# Shaping a minibinder for GlcG

The target is GlcG, a protein from bacteria of the order Hyphomicrobiales. The site in question spans several helices and their neighbouring loops, where hydrophobic side chains lie among polar groups available for hydrogen bonding.

Target sequence, possibly one domain of the full protein: MSVMRETLTLSHSGAVQALVAAIAHAEKIGVPQCIFIVDVSGETITSIRMDGAKYLSMHTARAKARTAASSNAPTGTMSFEFGTAAGIASQGGVTHLPGGLPIRFGRRLAGAIGVGSGTGDQDFEVARAALAAIGADAV

Starting minibinder, 77 residues long: GLKEALEDMKELAKELEDIKAAGEINISLEMAKEGFYLAYRALAYMASNPNTEEGEKIKKEAYDQAKYLSDVLYFFL

Backbone model:
Amino acid sequence: MSVMRETLTLSHSGAVQALVAAIAHAEKIGVPQCIFIVDVSGETITSIRMDGAKYLSMHTARAKARTAASSNAPTGTMSFEFGTAAGIASQGGVTHLPGGLPIRFGRRLAGAIGVGSGTGDQDFEVARAALAAIGADAV
Amino acid sequence: GLKEALEDMKELAKELEDIKAAGEINISLEMAKEGFYLAYRALAYMASNPNTEEGEKIKKEAYDQAKYLSDVLYFFL
């Protein structure tokens, strides 16, 4: 058994392209956002707070990205009770708030994106635009 | 206890609604944390509340208020 394994990871070039597409879509729908793109370990590759986005979305968008990377799944499916407890226990590192998506290529996790300041549907719409722009798997 | 938590949640939800009605989209991180801690404490108090008719009424009211507080908070997040 090998002590090493290969892993897929999003490059900073890919992260920037995804970010630019997310920004363009947020501008198109008129909803300023905070956007975080993280690697498979939940560490930020790039982020932005668009002018007019809500301050607290810098915290929640990061948590959405980290949660999506950790779970390899969209955010927003935890119960109210569990999500509240998990958010407190992780000191804001995990969230049940919708707007986080895994970034996958060929069903392999490469990172995640988290989007905040809109409604849950708007946040996901922006995130999906970013995924489409870099040819990531649809979520 | 649970009645005190219920009143605290009502007060905070009122304050948040007033901020929203004033046209503000931002609250402090401390205020947001307070909201989530209040909701969490209410859920914990429900687990220890008596299983009487009166206790069940208070539990339902507190749960509904915690959900409402969470929905009001969501606007700022």
């Amino acid at each position: 058994m090998s002590v090493m394994r290969e892993t897929l990871t999003l490059s900073h070039s890919g992260a920037v392209q995804a970010l630019v597409a997310a920004i363009a879509h947020a501008e198109k729908i008129g909803v300023p956002q905070c956007i975080f793109i993280v690697d498979v370990s939940g560490e930020t590759i790039t982020s932005i707070r668009m002018d007019g986005a809500k301050y607290l979305s810098m915290h929640t968008a990061r948590a959405k990205a980290r949660t999506a990377a950790s779970s390899n799944a969209p955010t927003g499916t935890m119960s109210f009770e569990f999500g509240t407890a998990a958010g407190i226990a992780s000191q804001g590192g995990v969230t049940h708030l919708p707007g986080g998506l895994p970034i996958r290529f060929g069903r392999r996790l490469a990172g995640a994106i988290g989007v905040g300041s809109g409604t849950g549907d708007q946040d996901f719409e922006v995130a999906r635009a970013a995924l489409a722009a870099i040819g990531a798997d649809a979520v | 206890g649970l009645k005190e938590a219920l009143e605290d949640m009502k007060e905070l939800a009122k304050e948040l609604e007033d901020i929203k009605a004033a046209g503000e989209i931002n609250i402090s991180l401390e205020m947001a944390k307070e909201g989530f801690y209040l909701a969490y404490r209410a859920l914990a108090y429900m687990a220890s509340n008596p299983n009487t008719e009166e206790g069940e009424k208070i539990k339902k009211e507190a749960y509904d208020q915690a959900k409402y507080l969470s929905d009001v908070l969501y606007f700022f997040l």

At the outset, the binder's second helix and the loop before it lie against target Lys54, Tyr55, Leu56 and His59, and that helix continues past target Ile88. The second and third helices both meet target Phe80, while the binder's tail reaches target Thr60 and Leu97.

Every structure and outcome here is a computer prediction, untested at the bench. Each trial mutates the binder and is compared with the current lead, meaning the best design up to that point.

## Trial 1: Ala39 to Leu and Leu77 to Arg

Is the variant with Ala39 to Leu and Leu77 to Arg a stronger or weaker binder than the starting design? It is predicted to be weaker.

Ala39, in the second helix, only grazes target Phe80. Leu77, the binder's last residue, nestles against target Leu56, Thr60 and Leu97, and its backbone hydrogen-bonds to target Ser57 and Thr60. The variant cannot be placed reliably on the target. A charged arginine plausibly suits that largely hydrophobic spot poorly, but either mutation could be responsible.

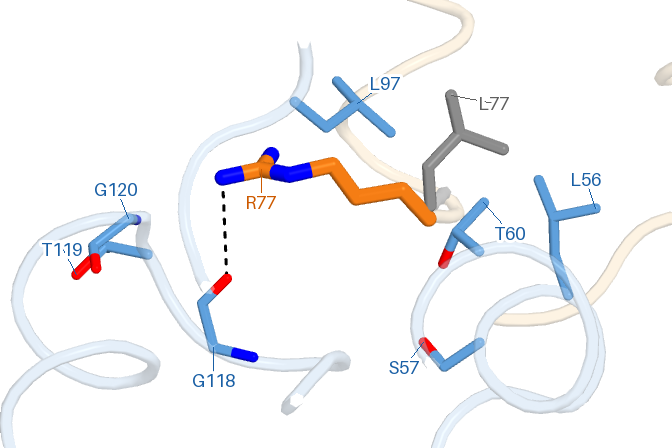
Leu77 to Arg, with the old side chain in gray, the new one in orange, and target residues including Leu56, Thr60 and Leu97 in blue. These views use one predicted model apiece and draw its polar contacts as dashes; some don't hold up in repeat predictions, and the text doesn't count them.

## Trial 2: Ala39 to Ile

Would Ala39 to Ile hurt how this binder sticks to the target? No, it is predicted to help, and the variant becomes the current lead.

Where alanine's methyl group hardly reaches target Phe80, isoleucine rests against the ring. The larger hydrophobic side chain probably fills spare room at the interface.

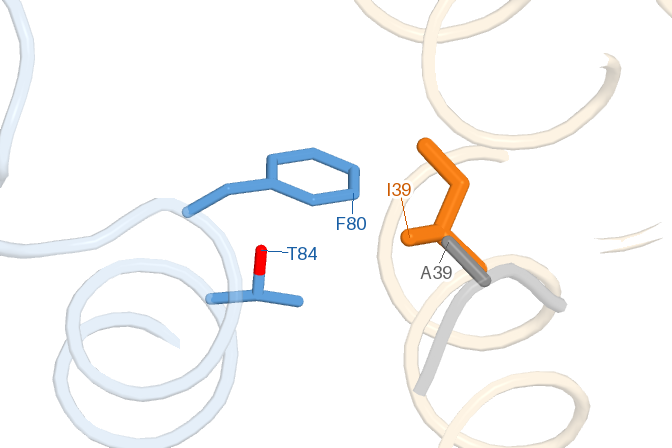
Ala39 to Ile beside target Phe80 and Thr84.

## Trial 3: Asn26 to Val and Leu29 to Gln

Are Asn26 to Val and Leu29 to Gln together enhancing, neutral or detrimental for affinity? Detrimental, according to the prediction.

In the binder's loop, Val26 still lies against target Tyr55 but lacks asparagine's hydrogen bond to that residue's backbone. In the second helix, polar Gln29 keeps leucine's contact with target Leu56 and loses the one with His59. Either loss may matter, and new contacts elsewhere, with target Thr84 and Thr119, apparently fail to compensate.

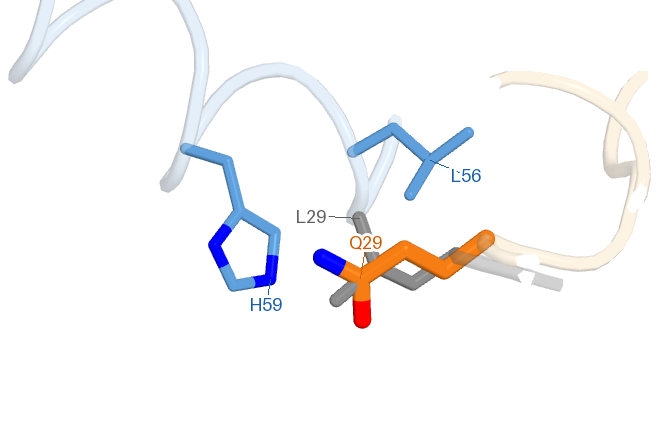
Leu29 to Gln beside target Leu56 and His59.

## Trial 4: Phe76 to Met

Should Phe76 to Met be a priority when choosing binders to make? No, predicted binding falls sharply.

Phe76, at the end of the third helix, only brushes target Lys54 and Leu56, yet with methionine no dependable complex emerges. Such light contacts do not explain the drop. The ring may instead help hold the binder's own tail in position.

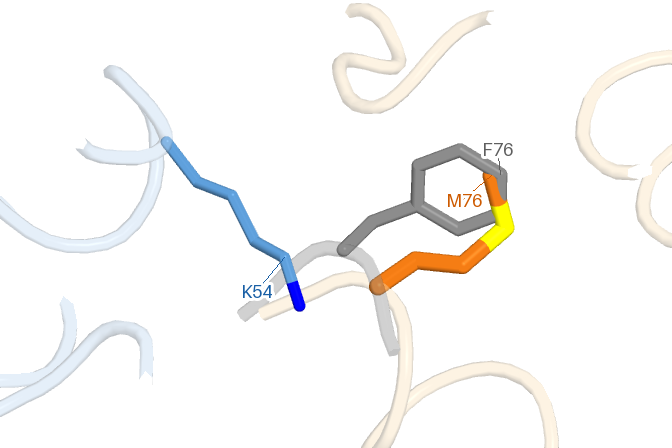
Phe76 to Met near target Lys54.

## Trial 5: Ile25 to Gln and Phe76 to Val

A colleague suspects that Ile25 to Gln with Phe76 to Val binds more poorly than the current lead. Is that so? Yes, the predicted loss is large.

In the lead, loop residue Ile25 leans on target Lys54, and Phe76 sits at the edge of the interface. The variant has no trustworthy bound structure to compare. Removing Phe76 is the natural suspect after trial 4, although the glutamine may contribute.

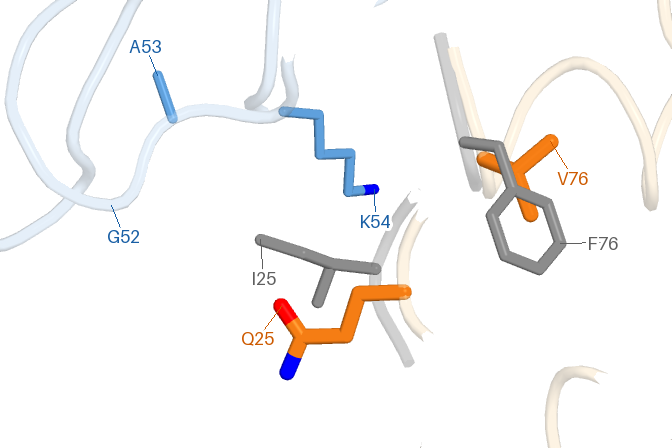
Ile25 to Gln and Phe76 to Val near target Gly52, Ala53 and Lys54.

## Trial 6: Phe75 to Tyr

Does Phe75 to Tyr make a stronger or weaker binder? Neither: it is predicted to be about on par with the current lead, which stays in place.

This third-helix residue hydrogen-bonds to target Lys54 through its backbone, both before and after. That bond needs no particular side chain, which may be why an added hydroxyl matters so little.

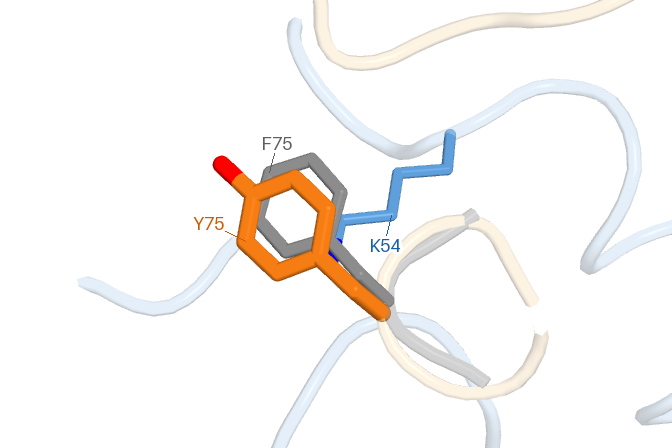
Phe75 to Tyr beside target Lys54.

## Trial 7: Ile25 to Lys and Phe36 to Tyr

Would Ile25 to Lys with Phe36 to Tyr loosen the binder's grip? No, the pair is expected to tighten it, and both mutations carry forward.

Lys25 lies against target Lys54 as isoleucine does, presumably through the hydrocarbon part of its side chain. Tyr36, in the second helix, skims target Thr84 and Ile88 just like phenylalanine. These nearly unchanged contacts neither explain the gain nor show which mutation supplies it.

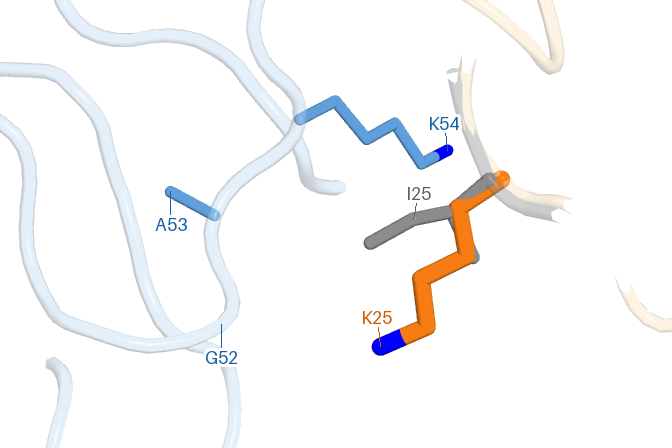
Ile25 to Lys near target Gly52, Ala53 and Lys54.

## Trial 8: Ala66 to Val

Is the effect of Ala66 to Val on affinity enhancing, neutral or detrimental? The computed effect is detrimental.

Alanine and valine both touch target Phe80 from the third helix, but with valine, binder Tyr63 and Lys67 lose contact with that ring. The branched side chain seems to act as a wedge in a space that alanine already fills.

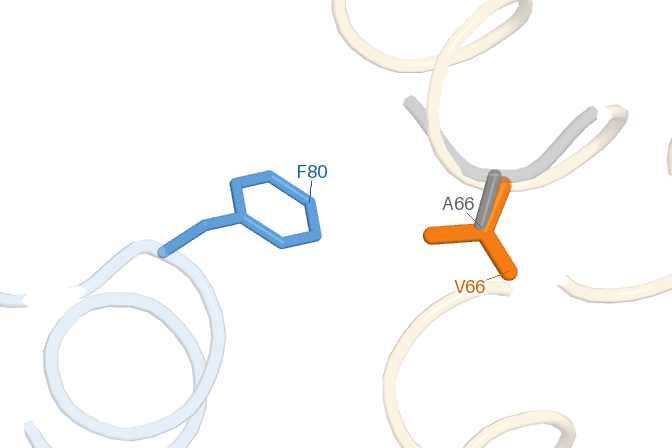
Ala66 to Val beside target Phe80.

## Trial 9: Leu77 to His

Does Leu77 to His deserve priority for synthesis? No, modelled binding falls.

Histidine still meets target Leu56, Thr60 and Leu97 and keeps the backbone hydrogen bond to Ser57. However, the bond to target Thr60 gives way to one with the backbone of target Ser117, and binder Leu43 slips off target Phe80. A flat, polar ring may seat the tail differently from leucine.

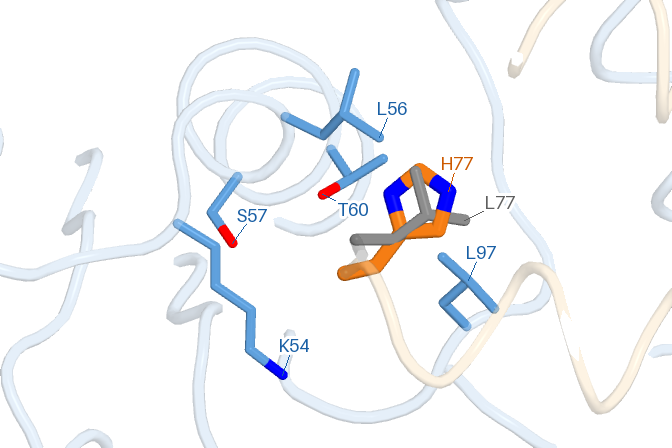
Leu77 to His among target Leu56, Ser57, Thr60 and Leu97.

## Trial 10: Ser70 to Leu and Phe75 to Val

Is it true, as a colleague thinks, that Ser70 to Leu with Phe75 to Val weakens binding? Yes, the prediction agrees.

Ser70, in the third helix, touches target Phe80, and leucine extends that reach to target His96. Val75 preserves the backbone bond to target Lys54, but neighbouring binder Tyr74 loses its hydrogen bond to the backbone of target Gly120. That loss may outweigh the added packing, and either mutation could cause it.

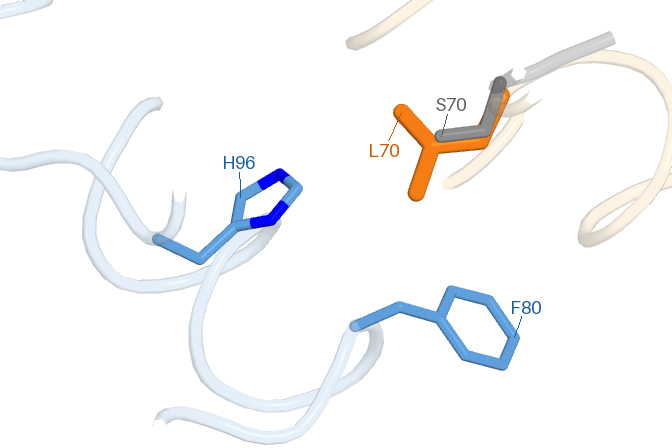
Ser70 to Leu beside target Phe80 and His96.

## Trial 11: Ser70 to His and Phe75 to Tyr

Is the binder stronger or weaker with Ser70 to His and Phe75 to Tyr? It is predicted to be stronger, and both mutations join the current lead.

His70 retains serine's contact with target Phe80 and adds a hydrogen bond to target His96, something leucine's side chain cannot do. Tyr75 keeps the backbone bond to target Lys54. Because that tyrosine alone is neutral in trial 6, histidine is the likelier source of the gain.

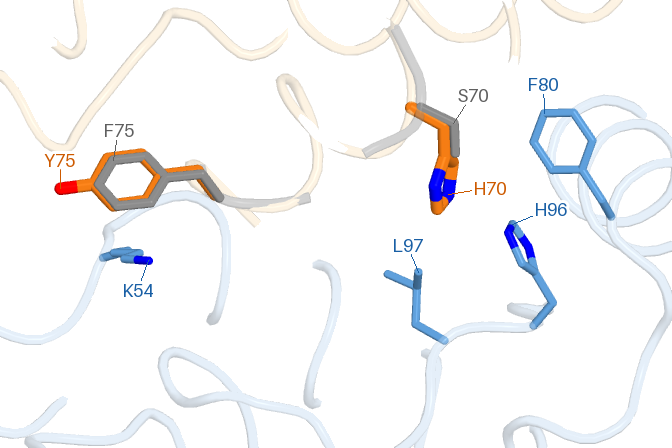
Ser70 to His and Phe75 to Tyr with target Lys54, Phe80, His96 and Leu97.

## Trial 12: Leu29 to Met and Phe76 to Leu

Would Leu29 to Met with Phe76 to Leu hurt binding? Yes, it is predicted to hurt badly.

Met29 preserves the contacts with target Leu56 and His59, while Leu76 gives up only a faint touch on Leu56. The larger change is next door, where binder Leu77 loses its packing against target Thr60 and Leu97 and its backbone bond to Thr60. This fits the idea that Phe76 positions the tail, though the methionine cannot be cleared.

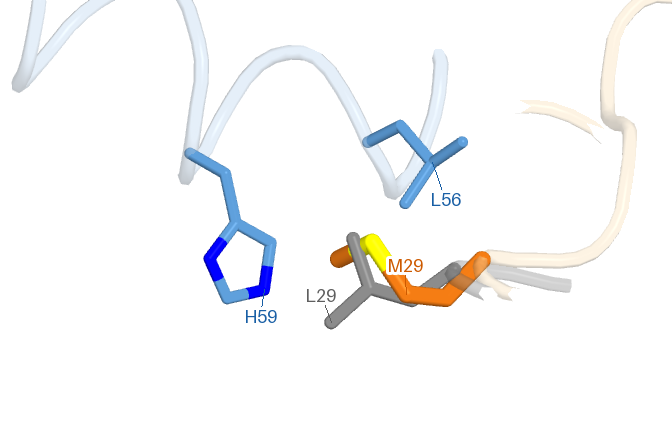
Leu29 to Met beside target Leu56 and His59.

## Trial 13: Leu43 to Ser

How should Leu43 to Ser be classed: enhancing, neutral or detrimental? It enhances predicted affinity, and the mutation is kept.

Leu43, in the second helix, presses against target Phe80 and Glu81, whereas serine scarcely reaches Glu81. Binder Tyr63 also loses its hydrogen bond to that glutamate. In exchange, binder Tyr36 settles onto target Thr84 and Ile88, and binder Lys25 regains a lapsed contact with target Lys54. Less bulk here may let the rest of the binder sit closer.

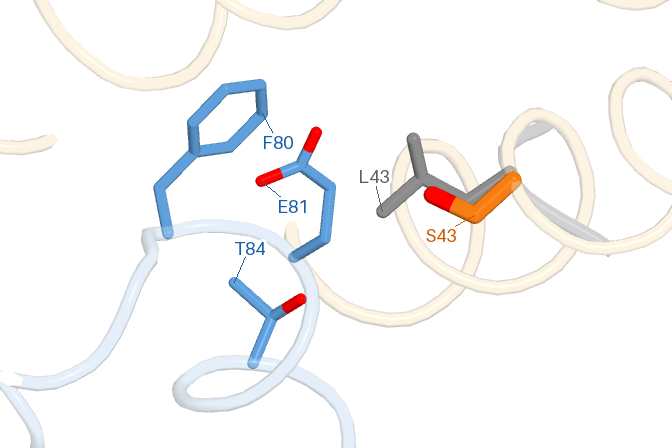
Leu43 to Ser near target Phe80, Glu81 and Thr84.

## Trial 14: Tyr63 to Leu and Phe76 to Tyr

Should the variant with Tyr63 to Leu and Phe76 to Tyr move up the queue for testing? No, binding is expected to fall.

Tyr63, in the third helix, rests on target Phe80, while leucine manages only a glancing contact with target Glu81. Tyr76 brushes target Lys54 and Leu56 as phenylalanine does. Lost aromatic packing at position 63 is a reasonable explanation, but the new hydroxyl at 76 could also carry a cost.

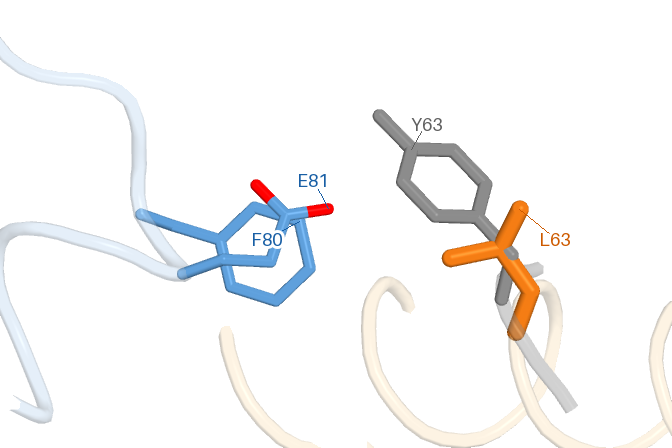
Tyr63 to Leu near target Phe80 and Glu81.

## Trial 15: Ser28 to Phe and Leu77 to Lys

A colleague expects Ser28 to Phe with Leu77 to Lys to bind more poorly than the current lead. Does that hold? Yes, and by a wide predicted margin.

Loop residue Ser28 has only slight contact with target Leu56, while Leu77 is closely surrounded by the target. No convincing binding arrangement emerges for the variant. As in trial 1, a positive charge at position 77 is suspect, although the bulky Phe28 may also interfere.

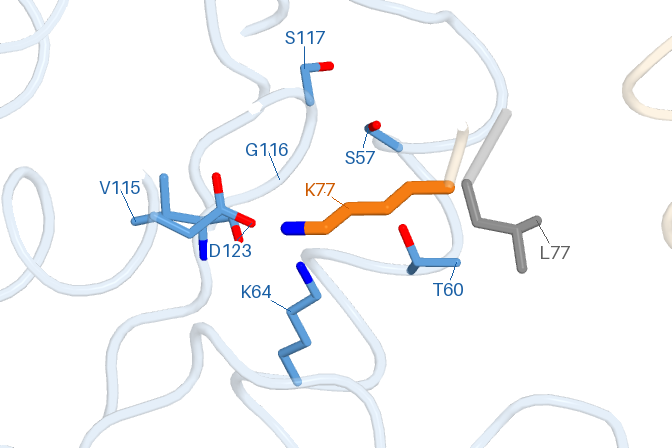
Leu77 to Lys, with the variant overlaid on the earlier design's pose, near target Ser57, Thr60, Lys64 and Asp123.

## Trial 16: Tyr74 to Lys

Is the Tyr74 to Lys variant a stronger or weaker binder than the current lead? Weaker, as modelled.

From the third helix, Tyr74 lies against target Leu97 and hydrogen-bonds to the backbone of target Gly120. Lysine keeps the packing but loses the bond. Tyrosine's rigid ring probably holds its hydroxyl in a position that a flexible lysine does not match.

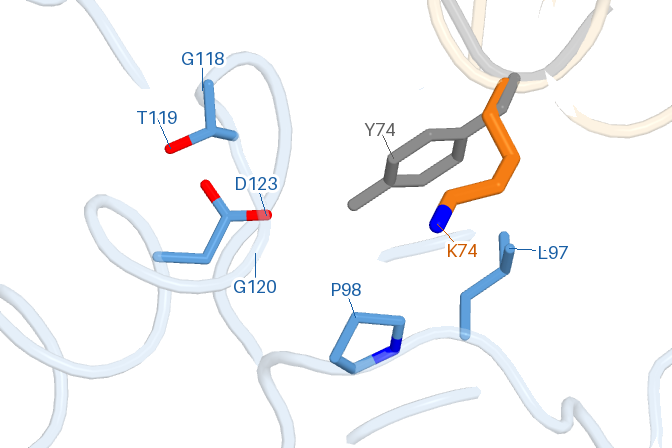
Tyr74 to Lys near target Leu97, Pro98, Gly120 and Asp123.

## Trial 17: Tyr36 to Arg and Leu77 to Tyr

Would Tyr36 to Arg with Leu77 to Tyr harm the binder's hold on the target? Yes, the predicted harm is severe.

Arg36 merely skims target Thr84 and Ile88, where tyrosine fits closely, and binder Tyr37 also loses contact with Ile88. Tyr77 behaves like the earlier histidine, keeping its packing partners but trading the backbone bond to target Thr60 for one to Ser117. Both regions are disturbed, so the blame cannot be assigned to either mutation alone.

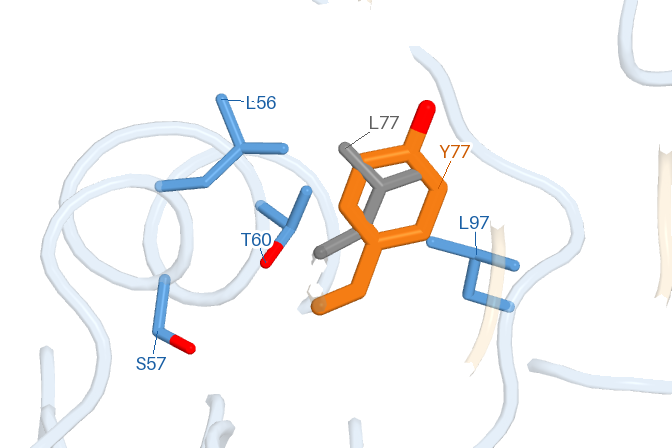
Leu77 to Tyr among target Leu56, Ser57, Thr60 and Leu97.

## The final design

The best design is the lead from trial 13, predicted to bind far better than the start. It carries Ile25 to Lys, Phe36 to Tyr, Ala39 to Ile, Leu43 to Ser, Ser70 to His and Phe75 to Tyr, and its interface is modelled with confidence.

Final sequence: GLKEALEDMKELAKELEDIKAAGEKNISLEMAKEGYYLIYRASAYMASNPNTEEGEKIKKEAYDQAKYLHDVLYYFL

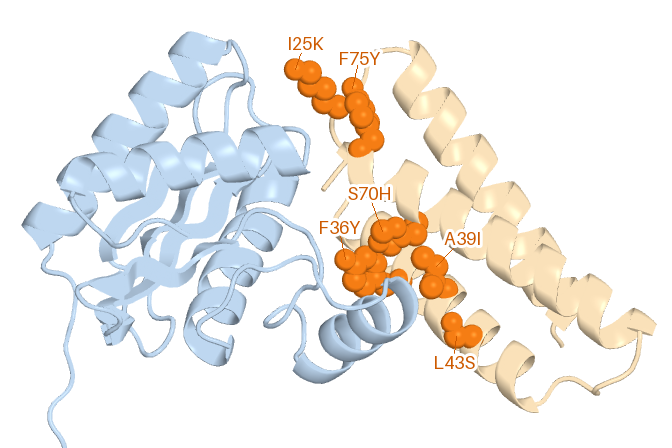
The final complex, with the target in pale blue, the binder in pale orange, and side chains that differ from the start as orange spheres.

## What this target wants from a binder

Around target Phe80, the predictions favor carefully sized side chains: a hydrophobic Ile39, a small Ala66 and probably an aromatic Tyr63. Extra bulk is no general remedy, since alanine beats valine at 66 and serine beats leucine at 43. Nearby, the rings of binder Tyr36, Tyr37 and Tyr40 cover target Ile88.

They also favor well-placed hydrogen bonds, from binder His70 to target His96, from Tyr74 to the backbone of target Gly120, and possibly from Asn26 to the backbone of target Tyr55. Position 75 bonds through its backbone and accepts either phenylalanine or tyrosine.

Around target Leu56, the favored design keeps hydrophobic Ile27 and Leu29 and ends in Phe76 and Leu77. Charged or aromatic residues at 77 are best avoided, though only histidine is tried on its own. Phe76 is worth keeping despite its faint contact with the target, because every variant that replaces it is predicted to bind more weakly, and far more weakly when the aromatic ring is gone.